# Designing a minibinder against a Dysgonomonas Mor domain protein

The target is a Mor transcription activator domain-containing protein from an unclassified Dysgonomonas. The sequence used may represent a single domain.

Target sequence: MKVFEALTFARPLVESILQAGANPKDVQYLEMYSEYLRLEGEGHKKVYIAAVLSDEYDITERTFYDIIKRLGRDLN

The site is mostly helical and mixes nonpolar and charged surfaces. The binder, 82 residues long, faces it with two helices and an N-terminal loop.

Starting binder: SLEGLSEEEKRELVDYLEQLKDEAKRQFIARIESIIKRIEELKEKGEDEEKIEKLEAKVARVERRKERTTETFENIIEFVEQ

Predicted structure:
């Protein structure tokens, strides 16, 4: 299960998020992660996706990659 | 699971989530204010109606993101308090 999924559905997953060291601040970026997956599934290059989404969310591309990495991490 | 947390642990978790919710709201508000200021600057100069329209649309998107993020934090907090 991905951190994104845990933060989206809060049931027993909140404890797992905290124990796994996930960053709950990333709740504000759940929609960005969904867009990342959609654009990746459409075949866009990661460099392009990073540029578009970092601009839309007013973060740096480095911060974009850090957030995607955290939200995409498996919780086991 | 949350059923394994003491009442004190639940309270500490709720306090932390409330702090993060408030911090996220402040960041959204600051972003919205910054974009609105940029829109006002462009309008004063009489410049670039297309860019103004795009920035106004972005304000609306950021406002909706603020609302949904706030709601998500509130739902998580409510669940923890159960």
């Amino acid at each position: 299960m991905k951190v994104f999924e845990a933060l989206t559905f809060a049931r027993p997953l909140v404890e797992s998020i905290l124990q796994a060291g996930a960053n709950p601040k990333d709740v504000q970026y759940l929609e960005m992660y969904s867009e990342y997956l959609r654009l990746e599934g459409e075949g866009h290059k990661k460099v392009y996706i990073a540029a578009v989404l970092s601009d839309e969310y007013d973060i740096t591309e480095r911060t974009f990659y850090d957030i995607i990495k955290r939200l995409g991490r498996d919780l086991n | 699971s949350l059923e394994g947390l003491s009442e004190e642990e639940k309270r500490e978790l709720v306090d932390y989530l409330e702090q993060l919710k408030d911090e996220a709201k402040r960041q959204f508000i600051a972003r919205i204010e910054s974009i609105i200021k940029r829109i006002e600057e462009l309008k004063e100069k009489g410049e670039d109606e297309e860019k103004i329209e795009k920035l106004e649309a972005k304000v609306a998107r950021v406002e909706r993101r603020k609302e949904r993020t706030t709601e998500t934090f509130e739902n998580i907090i409510e669940f923890v308090e159960q």

On the target, Ala10, Val14, Leu18, Pro24 and Val27 offer nonpolar surface, Gln28 offers an amide, and Glu31, Asp55, Glu56 and Asp58 form an acidic region around Tyr57. All structures here are generated by a model, and all effects on binding are predicted from them rather than measured. Each variant introduces substitutions into the current lead, the best binder so far.

## Variant 1

L2V/R31H/K58M/F79Y lowers predicted affinity relative to the starting design. The variant cannot be placed reliably on the target, so only the old contacts offer clues. Binder Arg31 and Lys58 each form a salt bridge with target Asp58, and removing both positive charges may leave that carboxylate without a partner. The starting design remains the current lead.

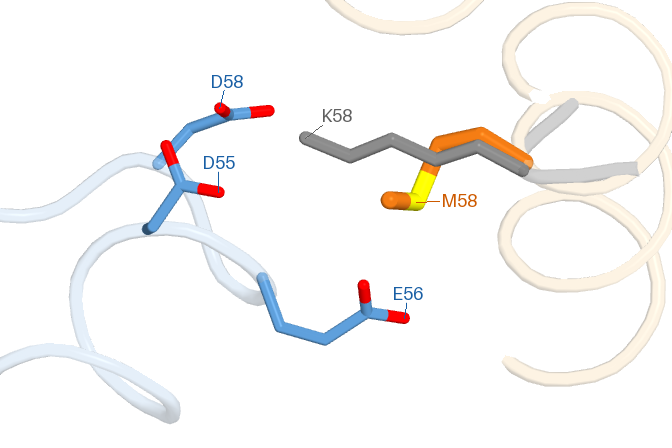
K58M laid onto the earlier design's pose, with the old side chain in gray, the new one in orange, and target Asp55, Glu56 and Asp58 in blue. The close-ups each come from a single predicted structure, whose polar contacts are dashed; the text follows the consensus of the predictions, so the two can differ.

## Variant 2

With L20H/Q27H/R64G, the modelled interface improves. In the binder's first helix, His27 forms a hydrogen bond with target Gln28, which Gln27 only grazes. Binder His20 keeps the leucine's contact with target Pro24 but gives up Lys25, while position 64 has no stable contact before or after. The new hydrogen bond is a plausible source of the gain, though its effect is not isolated. All three substitutions are carried forward.

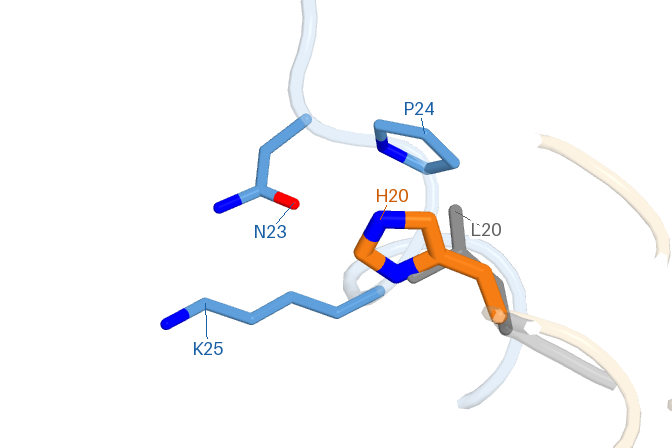
L20H beside target Asn23, Pro24 and Lys25.

## Variant 3

H27Q/R61K/R68K makes the modelled interaction much weaker, and no dependable binding arrangement emerges. In the current lead, Arg61 and Arg68 on the second helix form salt bridges with target Glu56 and Glu31, respectively. Lysine preserves the charge, so arginine's longer reach and broader hydrogen-bonding group may matter. Reverting binder His27 could also contribute. The variant is dropped.

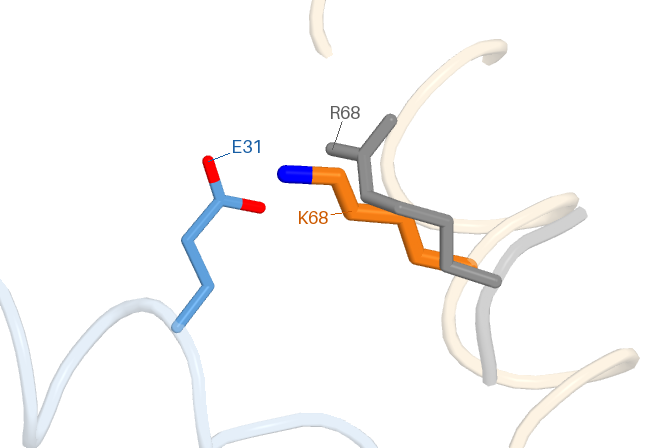
R68K with target Glu31.

## Variant 4

L2S/R61A/I76V is expected to hurt considerably and is set aside. Its placement is uncertain, but alanine cannot reproduce the salt bridge from binder Arg61 to target Glu56. Binder Leu2 and Ile76 make only glancing contacts, which makes the lost charge the most visible suspect.

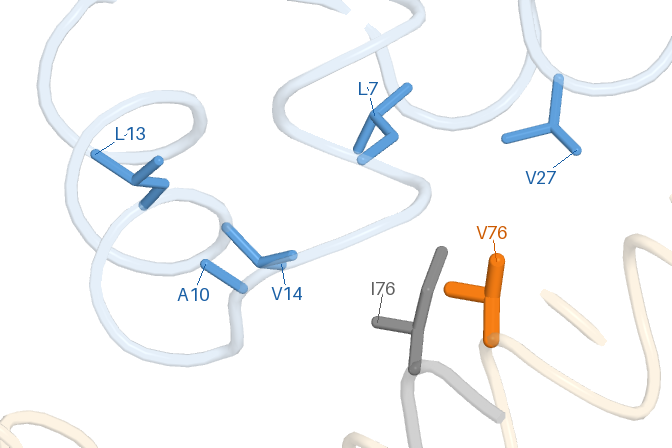
I76V near target Leu7, Ala10, Leu13, Val14 and Val27.

## Variant 5

The modelled interface deteriorates with T72L/F73H/F79M. Binder Thr72 rests against target Val27, whereas Leu72 merely brushes target Leu30. Binder His73 keeps target Val27 but loses Pro24, and binder Met79 meets target Leu7 instead of Arg11 and Val14. Thinner coverage of this largely nonpolar surface may explain the decline. The current lead stands.

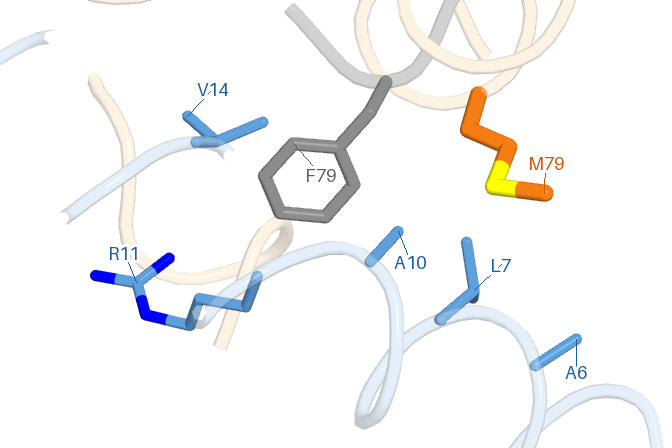
F79M among target Ala6, Leu7, Ala10, Arg11 and Val14.

## Variant 6

For E23D/T69V/I76A/F79Y, predicted affinity is much higher. Near the end of the binder's second helix, Ala76 settles against target Ala10 and Leu13, whereas the larger isoleucine makes only marginal contacts. Binder Tyr79 retains target Arg11 and Val14 and adds Ala10. Binder Val69 contacts target Val27 and Gln28 just as threonine does, and position 23 still has no lasting contact.

A small side chain at 76 may let the helix sit more snugly, with the nearby aromatic ring covering more surface, although the credit cannot be divided. This becomes the current lead, including F79Y, which was also part of the unsuccessful variant 1.

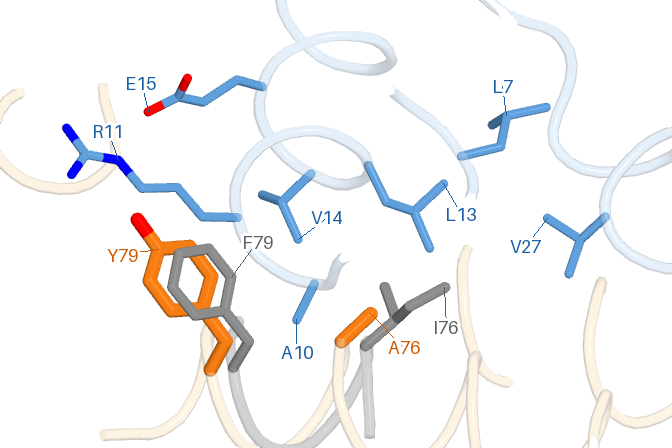
F79Y and I76A against target residues including Ala10, Arg11, Leu13 and Val14.

## Variant 7

F28I/R65L/R68A sharply weakens the modelled interaction and yields no trustworthy complex. In the current lead, Arg65 lies against target Glu56 and Tyr57, forming a salt bridge with the former and a hydrogen bond with the latter. Leucine's side chain can form neither bond. The variant also removes the charge paired with target Glu31 and the ring resting on target Gln28, so several losses may add up. It is discarded.

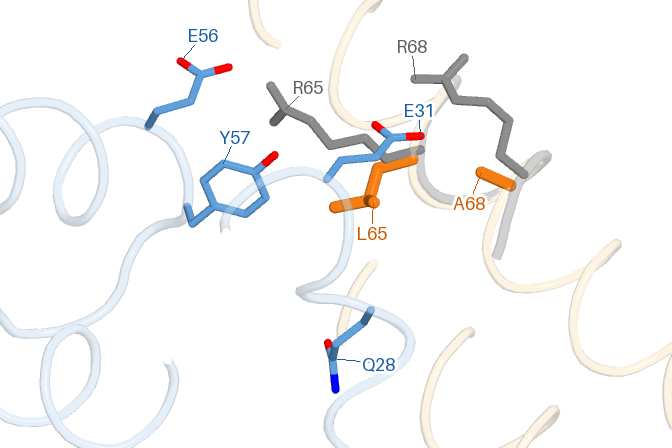
R65L and R68A overlaid on the earlier pose, with target Gln28, Glu31, Glu56 and Tyr57.

## Variant 8

L2V/Y16M/R31H is expected to help, and it becomes the current lead. In the binder's loop, Val2 sits against target Val14, which Leu2 only skims, and its backbone forms a hydrogen bond with target Glu15. Binder His31 lies against target Tyr57 and Asp58, giving up arginine's salt bridge to Asp58 and hydrogen bond to the Glu56 backbone.

Other contacts fade too. Binder Met16 scarcely reaches target Ile17 and Pro24, which tyrosine covers; binder Lys58 loses its salt bridge to target Asp58; and binder Val69 leaves target Val27. Better anchoring of the loop may compensate, but the contacts do not fully explain the gain. L2V and R31H both appear in variant 1, showing that a losing combination need not rule out its members.

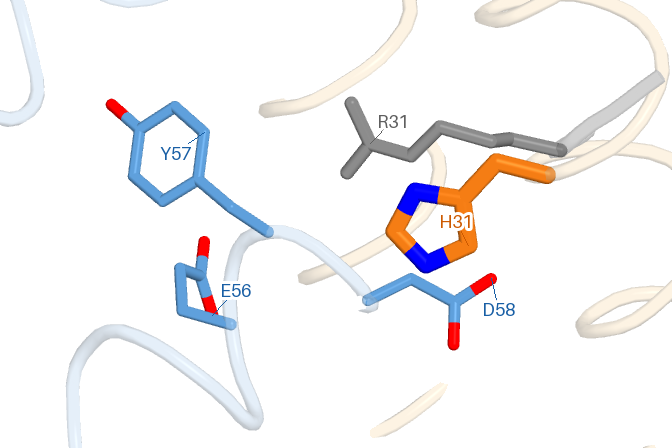
R31H next to target Glu56, Tyr57 and Asp58.

## Variant 9

Predicted affinity is far lower for R61Y/R68N/F73I, which has no well-defined pose and is not kept. Neutral side chains replace the arginines paired with target Glu56 and Glu31, and isoleucine replaces the ring spanning target Pro24 and Val27. Both charge pairing and nonpolar fit probably suffer.

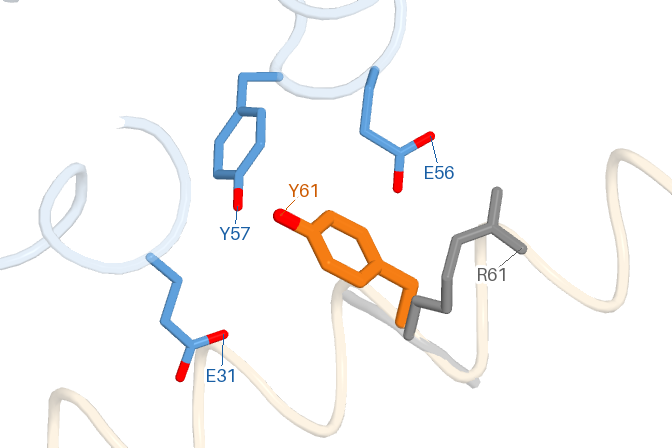
R61Y superimposed on the earlier pose, near target Glu31, Glu56 and Tyr57.

## Variant 10

With L5S/L13K/F73L, the modelled interface deteriorates severely, leaving the binder's position unresolved. In the current lead, Leu5 and Leu13 both lean on target Leu18. A small polar serine and a charged lysine are likely poor partners for that hydrocarbon side chain, and losing the binder's Phe73 ring may add to the cost. The lead is unchanged.

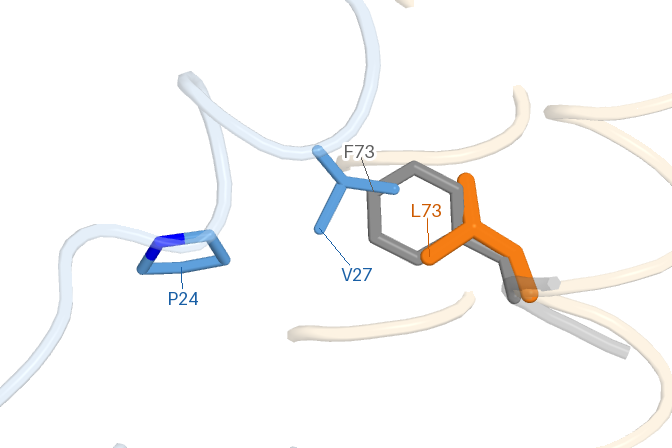
F73L placed on the earlier pose, with target Pro24 and Val27.

## Variant 11

H27N/R68K/N75F gives a much weaker modelled interaction and is rejected. Binder Asn27 loses the hydrogen bond to target Gln28, and Lys68 only grazes target Glu31, with no salt bridge. Binder position 75 remains at the fringe of target Ala10 despite its new ring. Elsewhere, binder Val69 regains target Val27 while binder Tyr79 loses target Ala10. The contacts suggest that similar polarity or charge is insufficient when side-chain geometry changes.

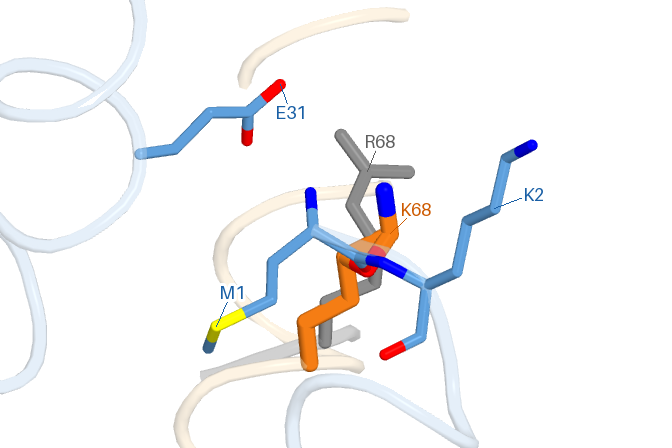
R68K with target Met1, Lys2 and Glu31.

## Variant 12

V2Y/M16V/R65S lowers predicted affinity steeply. The binder adopts a different pose, in which none of the new side chains holds a stable contact. Losing both the loop's hold on target Val14 and Glu15 and the arginine's bonds to target Glu56 and Tyr57 may undermine the original arrangement. The current lead is retained.

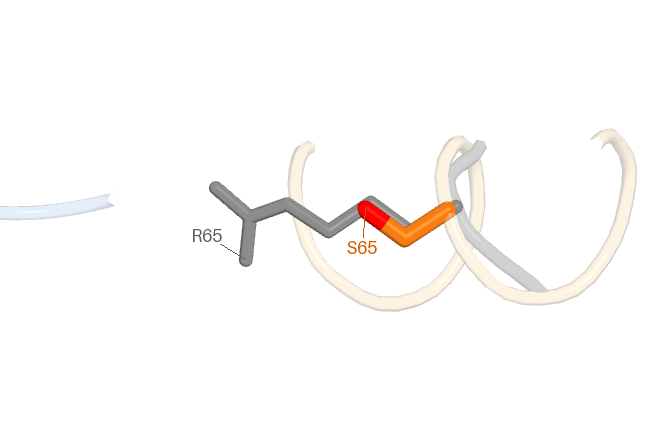
R65S with the old binder laid onto the new pose and no target residue close enough to draw.

## Variant 13

V2H/L13Y/A76F is expected to hurt badly and goes no further. Larger rings replace the binder's aliphatic side chains facing target Val14, Leu18 and the surface around Ala10. Crowding is plausible, especially at binder position 76, but there is no reliable structure to confirm it.

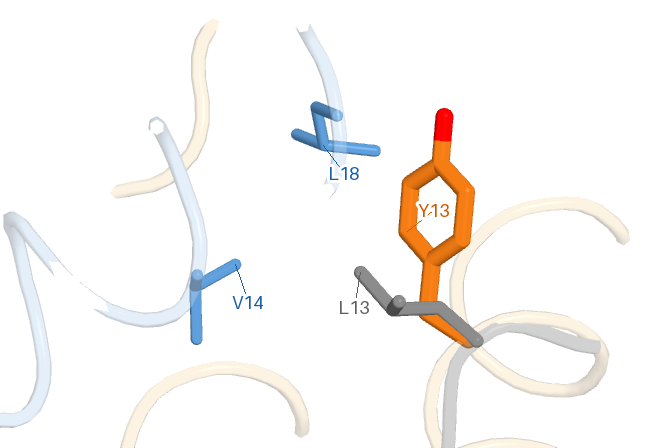
L13Y overlaid on the earlier pose, beside target Val14 and Leu18.

## Variant 14

The modelled interaction gets far weaker with H27L/R65E/Y79Q, and no convincing pose is found. In the lead's arrangement, binder Glu65 would face target Glu56, probably turning attraction into repulsion. The hydrogen-bond partner of target Gln28 and the ring covering target Ala10, Arg11 and Val14 also disappear. None of these substitutions is kept.

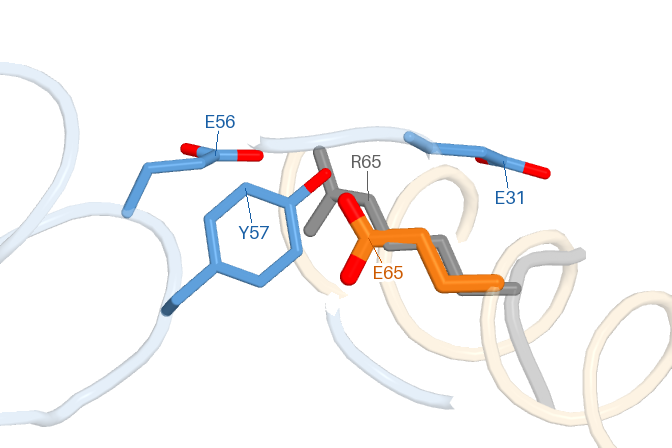
R65E set on the earlier pose, with target Glu31, Glu56 and Tyr57.

## Variant 15

R65K/F73N/V80L causes a large deterioration in the modelled interface. The binder shifts, and its Lys65 forms a salt bridge with target Asp55 and a hydrogen bond to the target's Val52 backbone, leaving Glu56 and Tyr57. Binder Asn73 and Leu80 lose their predecessors' packing against target Pro24, Val27 and Val14. The new polar contacts apparently cannot offset these losses, and the current lead stays.

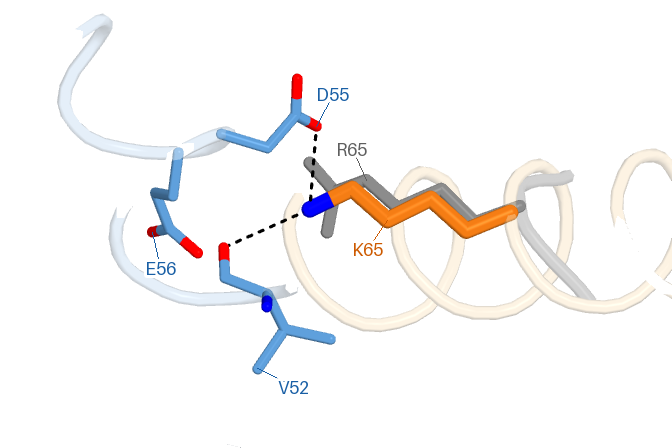
R65K with the old binder laid onto the new pose, near target Val52, Asp55 and Glu56.

## Variant 16

With V2R/R61Y/R65T, predicted affinity is much lower and the binding mode is unclear. Target Glu56 loses its partners at binder positions 61 and 65, while the new arginine replaces a valine facing nonpolar target Val14. Positive charge seems useful only when suitably placed. The variant is dropped.

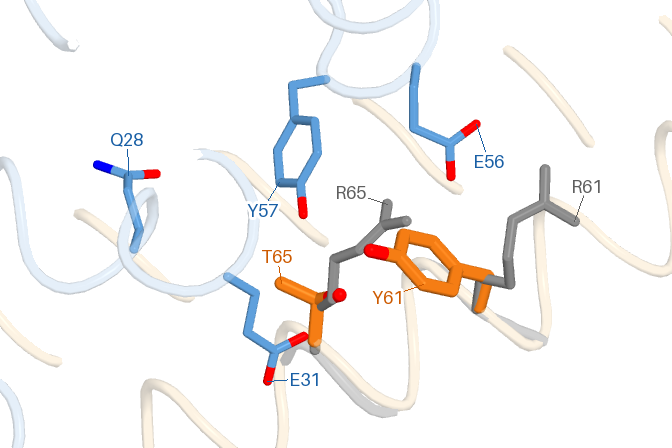
R65T and R61Y superimposed on the earlier pose, with target Gln28, Glu31, Glu56 and Tyr57.

## Variant 17

S1F/H27M/R65Q greatly weakens the modelled interaction, giving no credible placement. Binder Ser1 only brushes target Glu15 and Leu18 in the current lead, so the likelier costs lie elsewhere: methionine is a poor hydrogen-bond partner for target Gln28, and glutamine lacks the charge to pair with target Glu56. The lead holds.

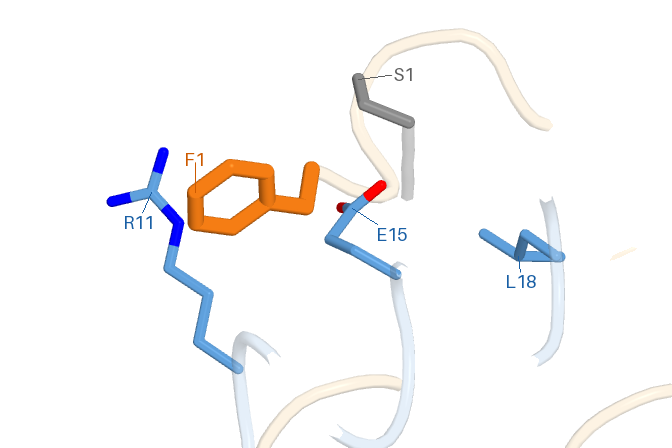
S1F laid onto the earlier pose, near target Arg11, Glu15 and Leu18.

## Variant 18

H31R/R65Q/R68A/A76V is expected to hurt substantially and is not adopted. Its pose is uncertain, but restoring binder Arg31 does not rescue a design lacking the salt bridges from positions 65 and 68 to target Glu56 and Glu31. Valine may also fit less well than alanine at binder position 76.

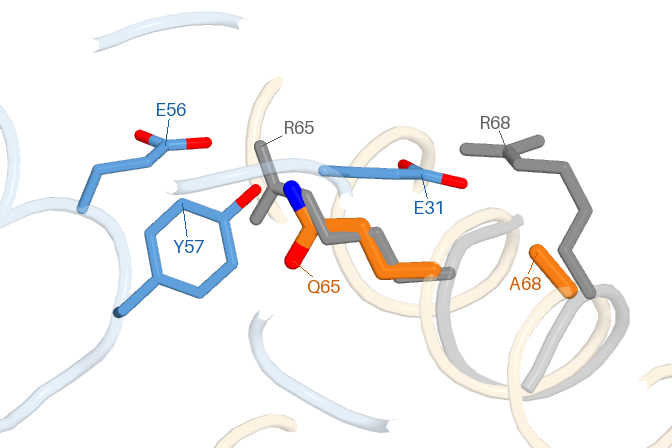
R65Q and R68A placed on the earlier pose, beside target Glu31, Glu56 and Tyr57.

## Variant 19

R61Y/R65H/V69H leaves predicted affinity far lower, with no reliable complex. Tyrosine and mostly neutral histidine are unlikely to replace the arginines' attraction to target Glu56, and binder His69 adds polar bulk where valine rests against target Gln28. The current lead is retained.

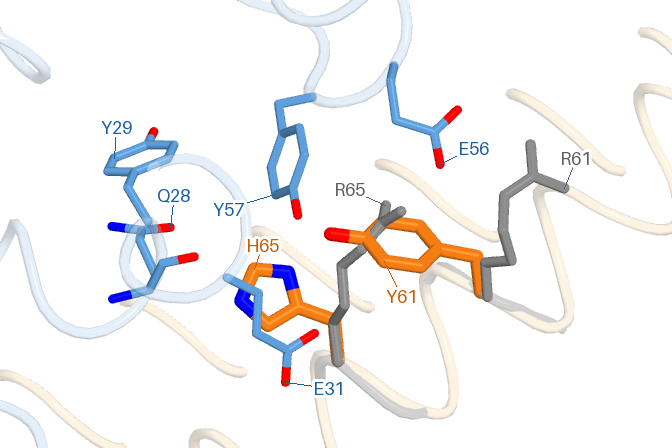
R65H and R61Y overlaid on the earlier pose, with target Gln28, Tyr29, Glu31, Glu56 and Tyr57.

## The resulting design

Variant 8 is the best overall, with a much better modelled interface than the starting binder. It accumulates the substitutions of variants 2, 6 and 8: L2V/Y16M/L20H/E23D/Q27H/R31H/R64G/T69V/I76A/F79Y.

Final binder: SVEGLSEEEKRELVDMLEQHKDDAKRHFIAHIESIIKRIEELKEKGEDEEKIEKLEAKVARVEGRKERVTETFENAIEYVEQ

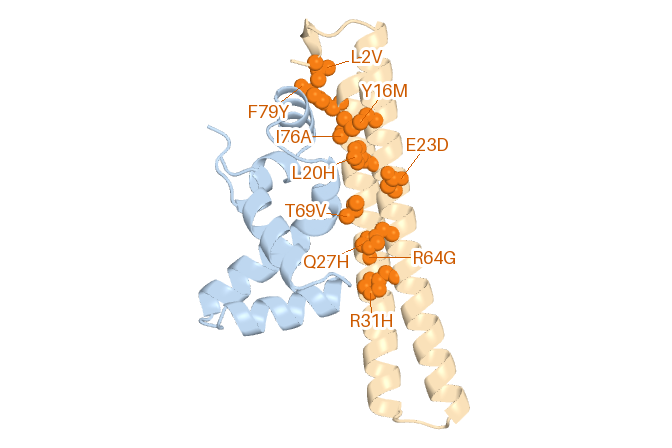
The whole final complex, with the target in pale blue, the binder in pale orange, and side chains that differ from the start as orange spheres.

## What this target wants from a binder

The predictions favor arginines along the binder's second helix, facing the acidic region: Arg61 and Arg65 for target Glu56, and Arg68 for target Glu31. Arg65 also forms a hydrogen bond with target Tyr57. Every variant replacing any of them has much lower predicted affinity, though always with other substitutions present. Salt bridges to target Asp58 appear more dispensable. Binder His31 simply packs there, while binder Lys58 contacts target Glu56 and the Asp55 backbone.

Around target Gln28, the favored binder offers a hydrogen bond from His27 and packing from Phe28 and Val69. Its His20, Thr72 and aromatic Phe73 cover the patch formed by target Pro24 and Val27. Along the target helix from Ala10 to Leu18, the predictions favor aliphatic side chains at binder positions 2, 5, 13 and 80, with a small Ala76 near an aromatic Tyr79.

They argue against neutralizing or reversing the arginines' charge, swapping them for lysine, replacing binder His27 or Phe73, and putting charged or bulky groups at the aliphatic contacts. Because no substitution is tested alone, these preferences are best supported as combinations.